Antibody recognition of a YcbK family protein

The binder, an antibody Fv, covers a surface of a YcbK family protein from Negativicutes where a loop flanked by short helical segments lies beside a set of strands. Every structure and every conclusion about binding here comes from computational prediction rather than measurement.

Target: MLSKYFYESELECKGYQRGNGCCNGLPADGMNVELMQKLDALREAVQRPVYVTSGYRCPIHNSKVSYATLSFHTKGMAADIYCDGMTVDELADKAVNIGFRGVERNYDMDYVHVDVRPEQYYFVHLNGADYECDGRGNII

Starting binder: VH: QVKLQQSGAEFVKAGASVKLSCKTSGYRFTTFGMHWVKQSPGQGLEWIGEIDAYFGDTNYNQKFKGKATLTVDKSSSTAYMHLNSLTSEDSAVYYCTSLRNANDSWGQGTTVTVSS VL: DIELTQSPLSLPVSLGDQASISCTSSQSAQNENGQLYLHWYLQKPGQSPKLLIYTASNRASGVPDRFSGSGSGTDFTLKISRVEAADLGIYFCSQRLGGQTTFGGGTKLEIK

The predicted pose of the binder on its target:
Amino acid sequence: MLSKYFYESELECKGYQRGNGCCNGLPADGMNVELMQKLDALREAVQRPVYVTSGYRCPIHNSKVSYATLSFHTKGMAADIYCDGMTVDELADKAVNIGFRGVERNYDMDYVHVDVRPEQYYFVHLNGADYECDGRGNII
Amino acid sequence: QVKLQQSGAEFVKAGASVKLSCKTSGYRFTTFGMHWVKQSPGQGLEWIGEIDAYFGDTNYNQKFKGKATLTVDKSSSTAYMHLNSLTSEDSAVYYCTSLRNANDSWGQGTTVTVSS
Amino acid sequence: DIELTQSPLSLPVSLGDQASISCTSSQSAQNENGQLYLHWYLQKPGQSPKLLIYTASNRASGVPDRFSGSGSGTDFTLKISRVEAADLGIYFCSQRLGGQTTFGGGTKLEIK
Repeated sequence: MLSKYFYESELECKGYQRGNGCCNGLPADGMNVELMQKLDALREAVQRPVYVTSGYRCPIHNSKVSYATLSFHTKGMAADIYCDGMTVDELADKAVNIGFRGVERNYDMDYVHVDVRPEQYYFVHLNGADYECDGRGNII
Repeated sequence: QVKLQQSGAEFVKAGASVKLSCKTSGYRFTTFGMHWVKQSPGQGLEWIGEIDAYFGDTNYNQKFKGKATLTVDKSSSTAYMHLNSLTSEDSAVYYCTSLRNANDSWGQGTTVTVSS
Repeated sequence: DIELTQSPLSLPVSLGDQASISCTSSQSAQNENGQLYLHWYLQKPGQSPKLLIYTASNRASGVPDRFSGSGSGTDFTLKISRVEAADLGIYFCSQRLGGQTTFGGGTKLEIK
């Protein structure tokens, strides 16, 4: 297991499984330690499974699913997550409280993006655009 | 208010090099990547590449590999583009830009004129 | 690389006319999840390009509703319902899929 609550297969690049012609697996240096520690802390805080829809993305897979070619997913520093029975806002509020420095409330696709970027940035993804927000999701 | 302030016009001889700058303000420099775009006289826009402002990772258009080198200085919130071995085909206006969705920001452009 | 072809290259109009600009992509401008990465920019004389439309159909902040974008897959259109003097300039389509950003060749909107 990568951590207390998460297996390698949950964080591995999904591109191979989707037939994108890319490798599967994790980054050569592994997943970021702080990310995994904070994901475990989040899992404990919500007391229910936290599902990872996207963890590491290799550059090939990332280029097919994101316009951000230098994404934190390509550095093993990000995860897209959801939790059954919780809204995007409920899960994002928990993630902010855990201390993730990057938190996206993705209302278009109904998930939360979390990352351990060096400097805090919270945002909302709505109708194809990102809008900076405060820690409670209010667009600023 | 987000601002990208580019360095002044460059008048250089063929074979020389030039280093263009793009100083940012009104947002945290390391939050977004920086892109560079070339506009030749009477021509369209060509994307040169991008750089991650925190880690310094780059992604280049293949046409500009070996011609352009992108760097950042986090302490001065400034992105740089170095163009080497200049020819008349490099004479253009060069822009720095965030290339973000609804919040896109562009510098004013820097004109580079290469004489033979 | 994804190639973007714009037509027409020059579009002479009278003020108040309706204008339509086409952008055709050599490959789909949609990712595996159906998200569109086709954008429109306007460059007014003496100015930098400015984003008008993102993700094919969404107007950027401050863009008047007389601008509209449509399309999917490989074929995209920008329409201006009533051209004003402030709309004159060069229009570019752009895409950011496949790890590369590319631009169309431009369409100059100018007075007849």

Numbering is sequential along each chain. Binder residues are marked heavy or light, and unmarked residues belong to the target. Each mutant is compared with the parent sequence, the best design up to that point.

1. Glutamate goes in place of light Tyr54, which packs on Gly128 and Ala129 and hydrogen-bonds to Tyr131, and arginine in place of light Gly99, which grazes Ser63 and Thr69. The mutations severely compromise predicted affinity. No reliable pose emerges. Losing the ring or crowding the glycine site could be responsible.

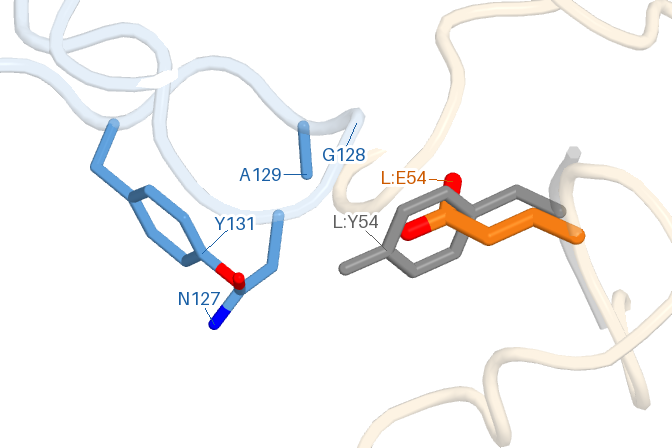
Glutamate in place of light Tyr54 near Gly128, Ala129 and Tyr131, with the old side chain gray, the new orange and target residues blue. Here and below, any dashes link polar atoms that lie close in one sampled model; the text counts only contacts that most of the models share.

2. Phenylalanine goes in place of heavy Asn103, which brushes Asp130. With this mutation, predicted binding goes up, and the mutant becomes the parent sequence. The ring makes no stable target contact, but heavy Asn101 shifts from Tyr67 and Gly128 to pack on Asp130 and hydrogen-bond to its backbone. The benefit may be indirect, through the shape of the binder loop.

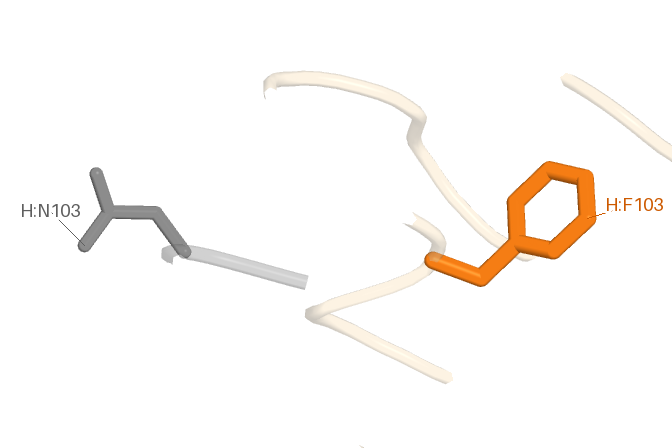
Phenylalanine in place of heavy Asn103, with the old binder laid onto the new pose and no target residue close enough to draw.

3. Tyrosine goes in place of heavy Ile51, marginally touching Leu70, and serine in place of light Gly99, near Ser63 and Thr69. The model shows a large regression from the parent sequence. Without a dependable pose, contacts cannot explain it.

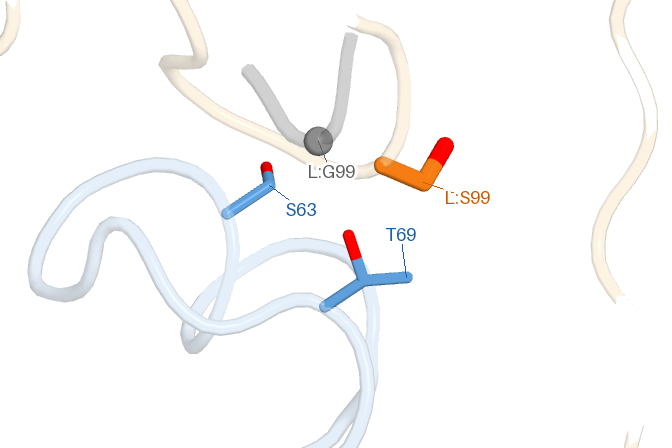
Serine in place of light Gly99, with Ser63 and Thr69.

4. This mutant has aspartate in place of heavy Gly33, tyrosine in place of heavy Asn101 and glycine in place of heavy Ala102. Only the asparagine has steady contacts, with Ala129 and Asp130. The binder is now predicted to bind far less readily. No settled pose is found, and the three effects cannot be separated.

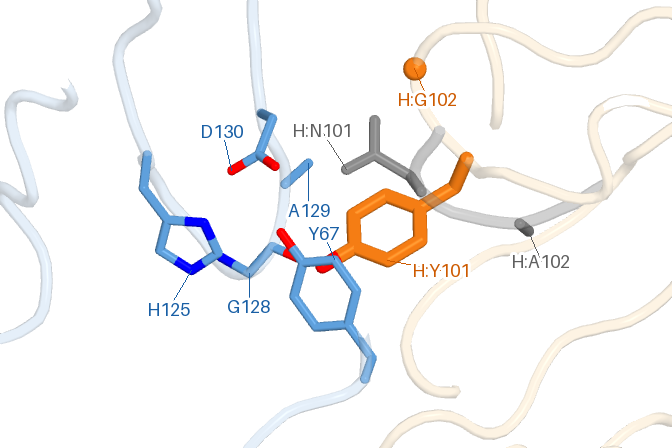
Tyrosine in place of heavy Asn101 and glycine in place of heavy Ala102, laid onto the earlier design's pose, near Tyr67, Ala129 and Asp130.

5. Aspartate in place of heavy Gly33, which has no lasting target contact, is tried alone. Applied to the parent sequence, it strongly disfavors modelled binding, again leaving no reliable pose. In this background, the added bulk and charge may be hard to accommodate.

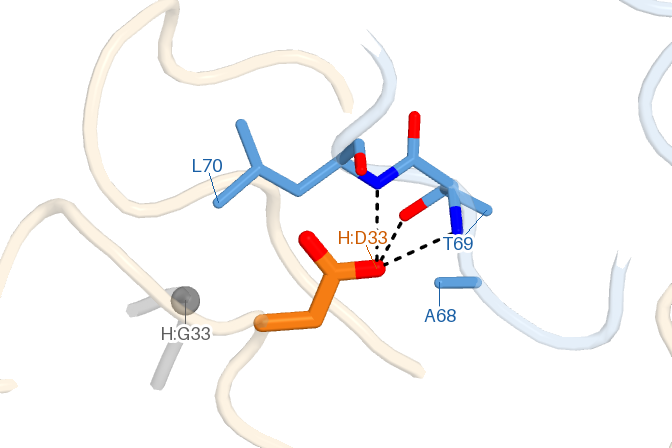
Aspartate in place of heavy Gly33, with Ala68, Thr69 and Leu70.

6. Glycine goes in place of heavy Ala102, which lacks steady contacts, and aspartate in place of light Gly98, whose backbone hydrogen-bonds to that of Ser63. The computed result is a gain over the parent sequence, and both mutations are kept. Light Asp98 packs on Lys64 and forms a salt bridge with it, while the heavy Gly102 backbone hydrogen-bonds to Tyr67. Either charge pairing or a more flexible loop could contribute.

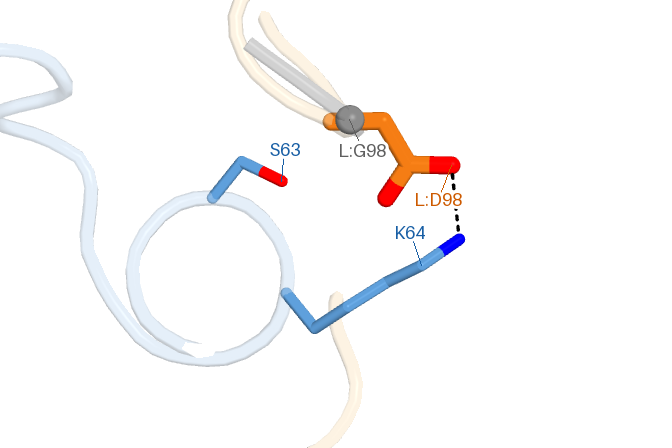
Aspartate in place of light Gly98, with Ser63 and Lys64.

7. Tryptophan goes in place of heavy Asn101, which packs on Ala129 and hydrogen-bonds to the Asp130 backbone. The mutation sharply compromises predicted affinity. The indole reaches Tyr67 and Ala129, but the hydrogen bond moves to the Gly128 backbone, and heavy Leu99 stops packing on Tyr67. So large a ring probably disturbs the loop's fit.

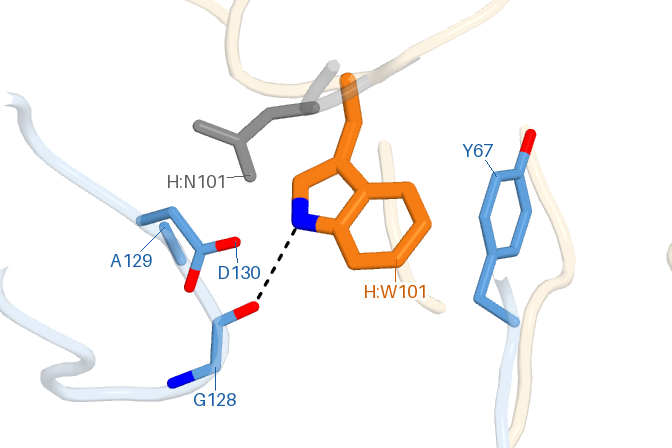
Tryptophan in place of heavy Asn101, with Tyr67, Gly128, Ala129 and Asp130.

8. Arginine goes in place of heavy Thr31, which packs on Tyr121, and aspartate in place of heavy Gly33, still without steady contacts. Predicted binding goes up, and both enter the parent sequence. Heavy Arg31 keeps the packing, hydrogen-bonds to the Gln120 backbone and takes over a salt bridge to Glu132 from heavy Arg28. Heavy Asp33 packs on Thr69 and Leu70 and hydrogen-bonds to their backbone, a natural partner for a carboxylate. Since this aspartate fails alone in mutant 5, its fit seems to depend on the arginine, the mutations of mutant 6, or both.

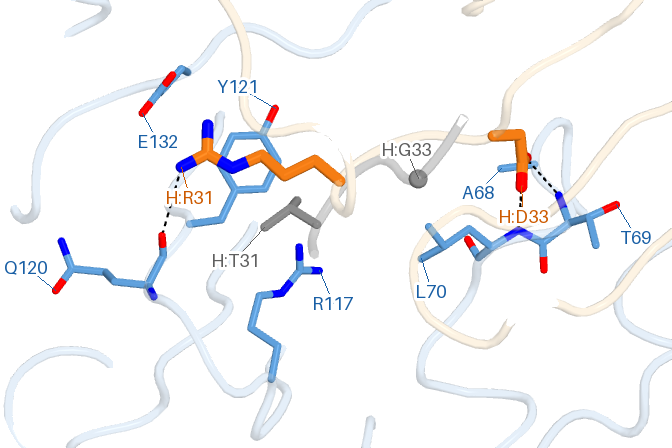
Arginine in place of heavy Thr31 and aspartate in place of heavy Gly33, with Thr69, Leu70, Gln120, Tyr121 and Glu132.

9. Isoleucine goes in place of heavy Phe32, which skims Leu70 and Tyr121, and arginine in place of heavy Asn101, now packing on Tyr67 and bonded to the Gly128 backbone. The prediction is a steep regression from the parent sequence. The isoleucine has no stable contact, the arginine packs only on Ala129, and heavy Asp33 lets go of Leu70. Both binder loops may be unsettled.

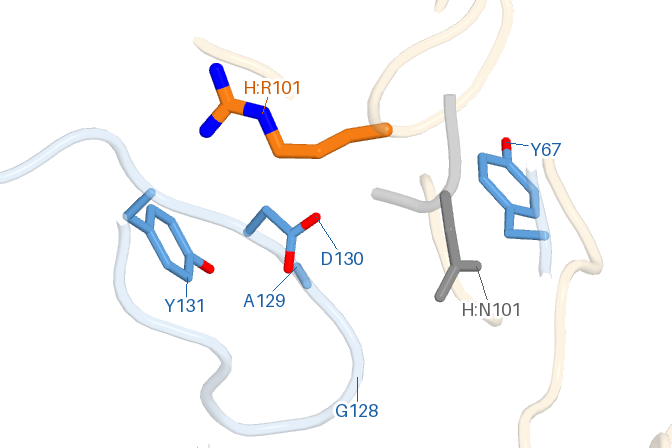
Arginine in place of heavy Asn101, with Tyr67, Gly128 and Ala129.

10. Tyrosine goes in place of light Asn58, which hydrogen-bonds to the Asn127 backbone. The binder is expected to bind about as before, and the parent sequence stands. The ring packs on Asn127, apparently an even trade for the hydrogen bond.

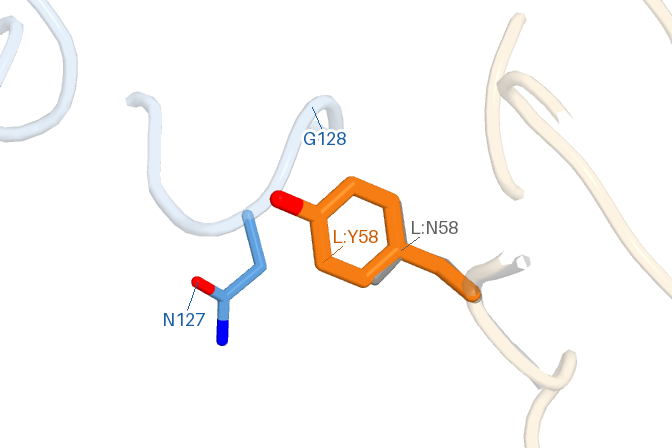
Tyrosine in place of light Asn58, with Asn127 and Gly128.

11. Isoleucine goes in place of heavy Phe103, which by now packs on Tyr131, and serine in place of light Asn31, which packs on Lys64. The pair strongly disfavors predicted binding. The isoleucine only grazes Asp130 and the serine hardly reaches Lys64, so both smaller side chains appear to give up useful packing.

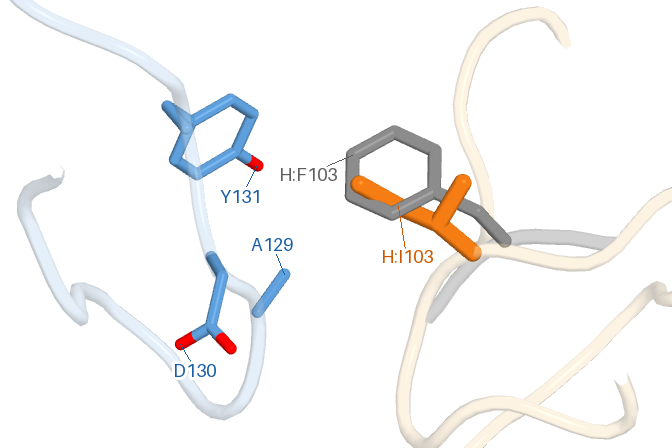
Isoleucine in place of heavy Phe103, with Ala129, Asp130 and Tyr131.

12. Glutamate goes in place of heavy Asp57, the salt-bridge partner of Lys75, together with isoleucine in place of heavy Phe103, the neighbor of Tyr131. The computed result is a large loss relative to the parent sequence. The salt bridge survives, but the packing on Tyr131 disappears again. This points to the missing aromatic ring, although that mutation is not tested alone.

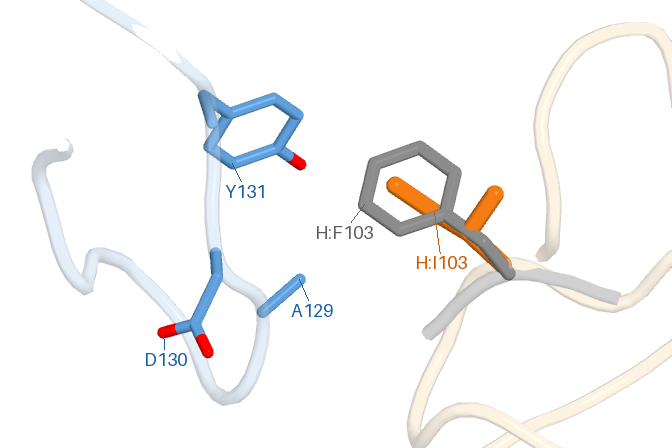
Isoleucine in place of heavy Phe103, near Ala129, Asp130 and Tyr131.

13. Serine goes in place of heavy Arg28, tyrosine in place of heavy Arg31 and asparagine in place of light Gly99. The arginines pair with Glu119 and Glu132 respectively, and the glycine bonds to Ser63 backbone to backbone. The mutations greatly compromise predicted affinity. Heavy Tyr31 packs on Phe72, Arg117, Glu119 and Tyr121, and light Asn99 hydrogen-bonds to Thr69, but both salt bridges vanish. The added contacts may be poor compensation on this acidic patch.

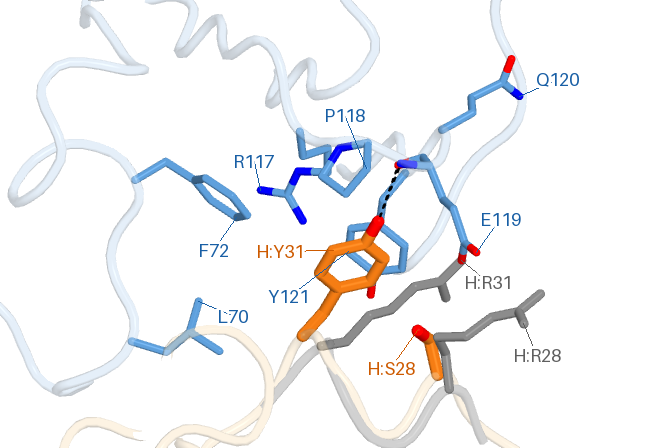
Tyrosine in place of heavy Arg31 and serine in place of heavy Arg28, with Phe72, Arg117, Glu119 and Tyr121.

14. Tyrosine goes in place of heavy Arg31, which engages Gln120, Tyr121 and Glu132, methionine in place of light Tyr37 and valine in place of light Arg96. Both light residues pack on Tyr67, and light Arg96 also hydrogen-bonds to its backbone. Predicted binding goes far down, with no trustworthy pose. Weakening two parts of the interface at once is a plausible cause.

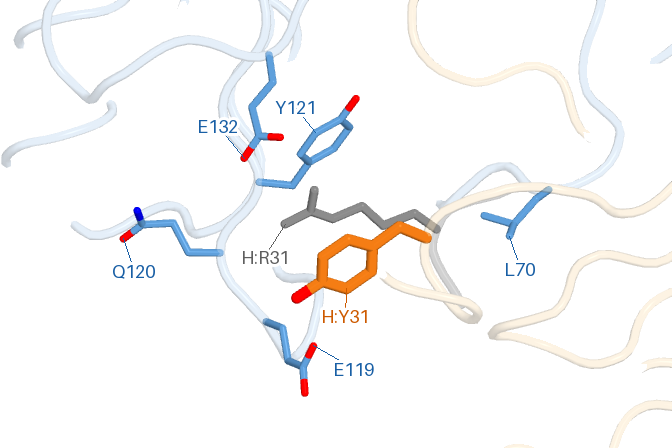
Tyrosine in place of heavy Arg31, laid onto the earlier design's pose, with Gln120, Tyr121 and Glu132.

15. Tyrosine in place of heavy Asn101, which touches Tyr67 and bonds to the Gly128 backbone, is tried alone. The model shows a regression from the parent sequence. The tyrosine keeps those contacts and packs on Gly128 and Ala129, but heavy Phe103 leaves Tyr131. As with tryptophan, extra bulk seems to come at a neighbor's expense.

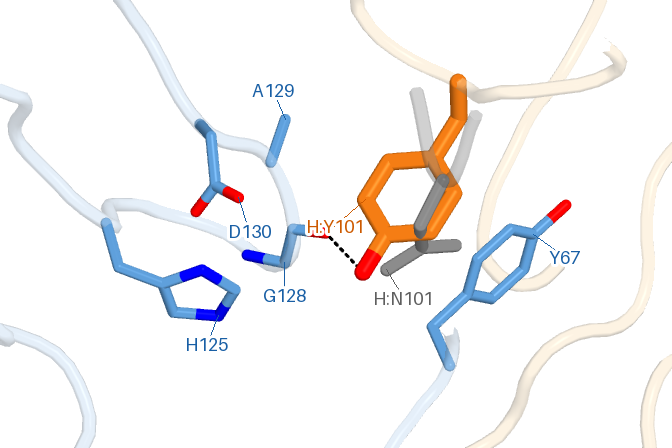
Tyrosine in place of heavy Asn101, with Tyr67, Gly128 and Ala129.

16. Isoleucine goes in place of heavy Leu99, valine in place of light Gln35 and tyrosine in place of light Asn58. The first two old residues only brush Tyr67 and Val65 respectively, while the third bonds to the Asn127 backbone. The binder is predicted to bind more readily, and all three mutations are kept. Heavy Ile99 packs on Tyr67, light Tyr58 packs on Asn127, and light Val35 has no steady contact. Heavy Asn101 moves to His125, Ala129 and Asp130. Because the tyrosine alone is neutral, the branched isoleucine is a plausible contributor, though it is not isolated.

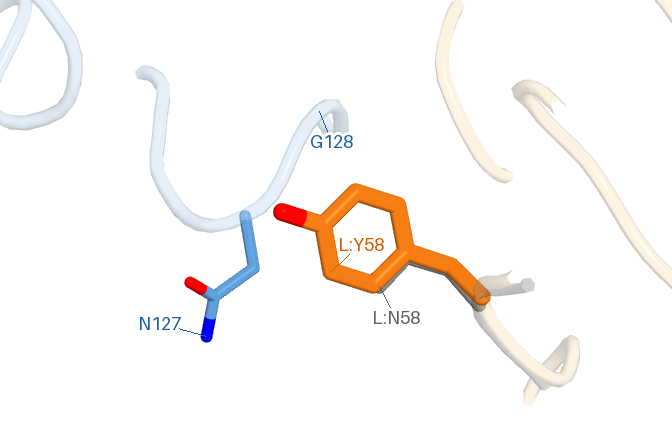
Tyrosine in place of light Asn58, beside Asn127 and Gly128.

Mutant 16 is the best design overall, with a confidently modelled interface and predicted binding far better than at the start.

Final binder: VH: QVKLQQSGAEFVKAGASVKLSCKTSGYRFTRFDMHWVKQSPGQGLEWIGEIDAYFGDTNYNQKFKGKATLTVDKSSSTAYMHLNSLTSEDSAVYYCTSIRNGFDSWGQGTTVTVSS VL: DIELTQSPLSLPVSLGDQASISCTSSQSAQNENGVLYLHWYLQKPGQSPKLLIYTASYRASGVPDRFSGSGSGTDFTLKISRVEAADLGIYFCSQRLDGQTTFGGGTKLEIK

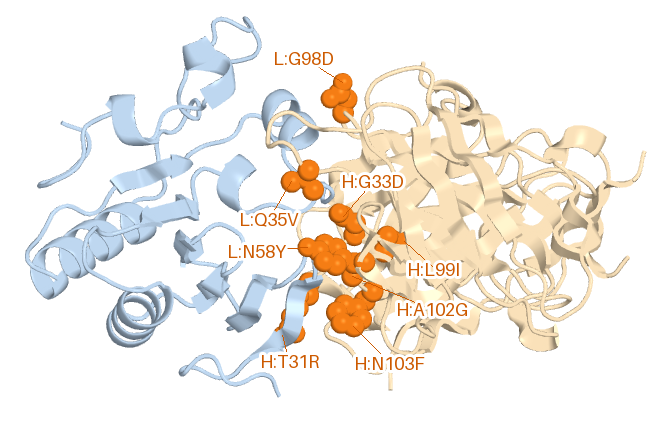
The whole final complex, with the target pale blue, the binder pale orange and side chains that differ from the start as orange spheres.

The predictions favor complementary charges across this surface: heavy Arg28 and Arg31 for Glu119 and Glu132, heavy Asp57 for Lys75, and light Asp98 for Lys64. Tyr67 is best enclosed by heavy Ile99, light Tyr37 and light Arg96. Aromatic rings suit the remaining patches, with heavy Tyr54 and Phe55 on Phe72, heavy Phe103 on Tyr131, and light Tyr54 on Gly128 and Ala129. A compact polar asparagine is preferred at heavy 101, and aspartate at heavy 33 suits the Thr69 and Leu70 backbone only in a supportive background.

The models argue against large side chains at heavy 101 and, less directly, against giving up the heavy Phe103 ring or the arginine salt bridges. Light Gly99 is safest left alone, since every mutant that replaces it fares much worse in prediction, though always alongside other mutations.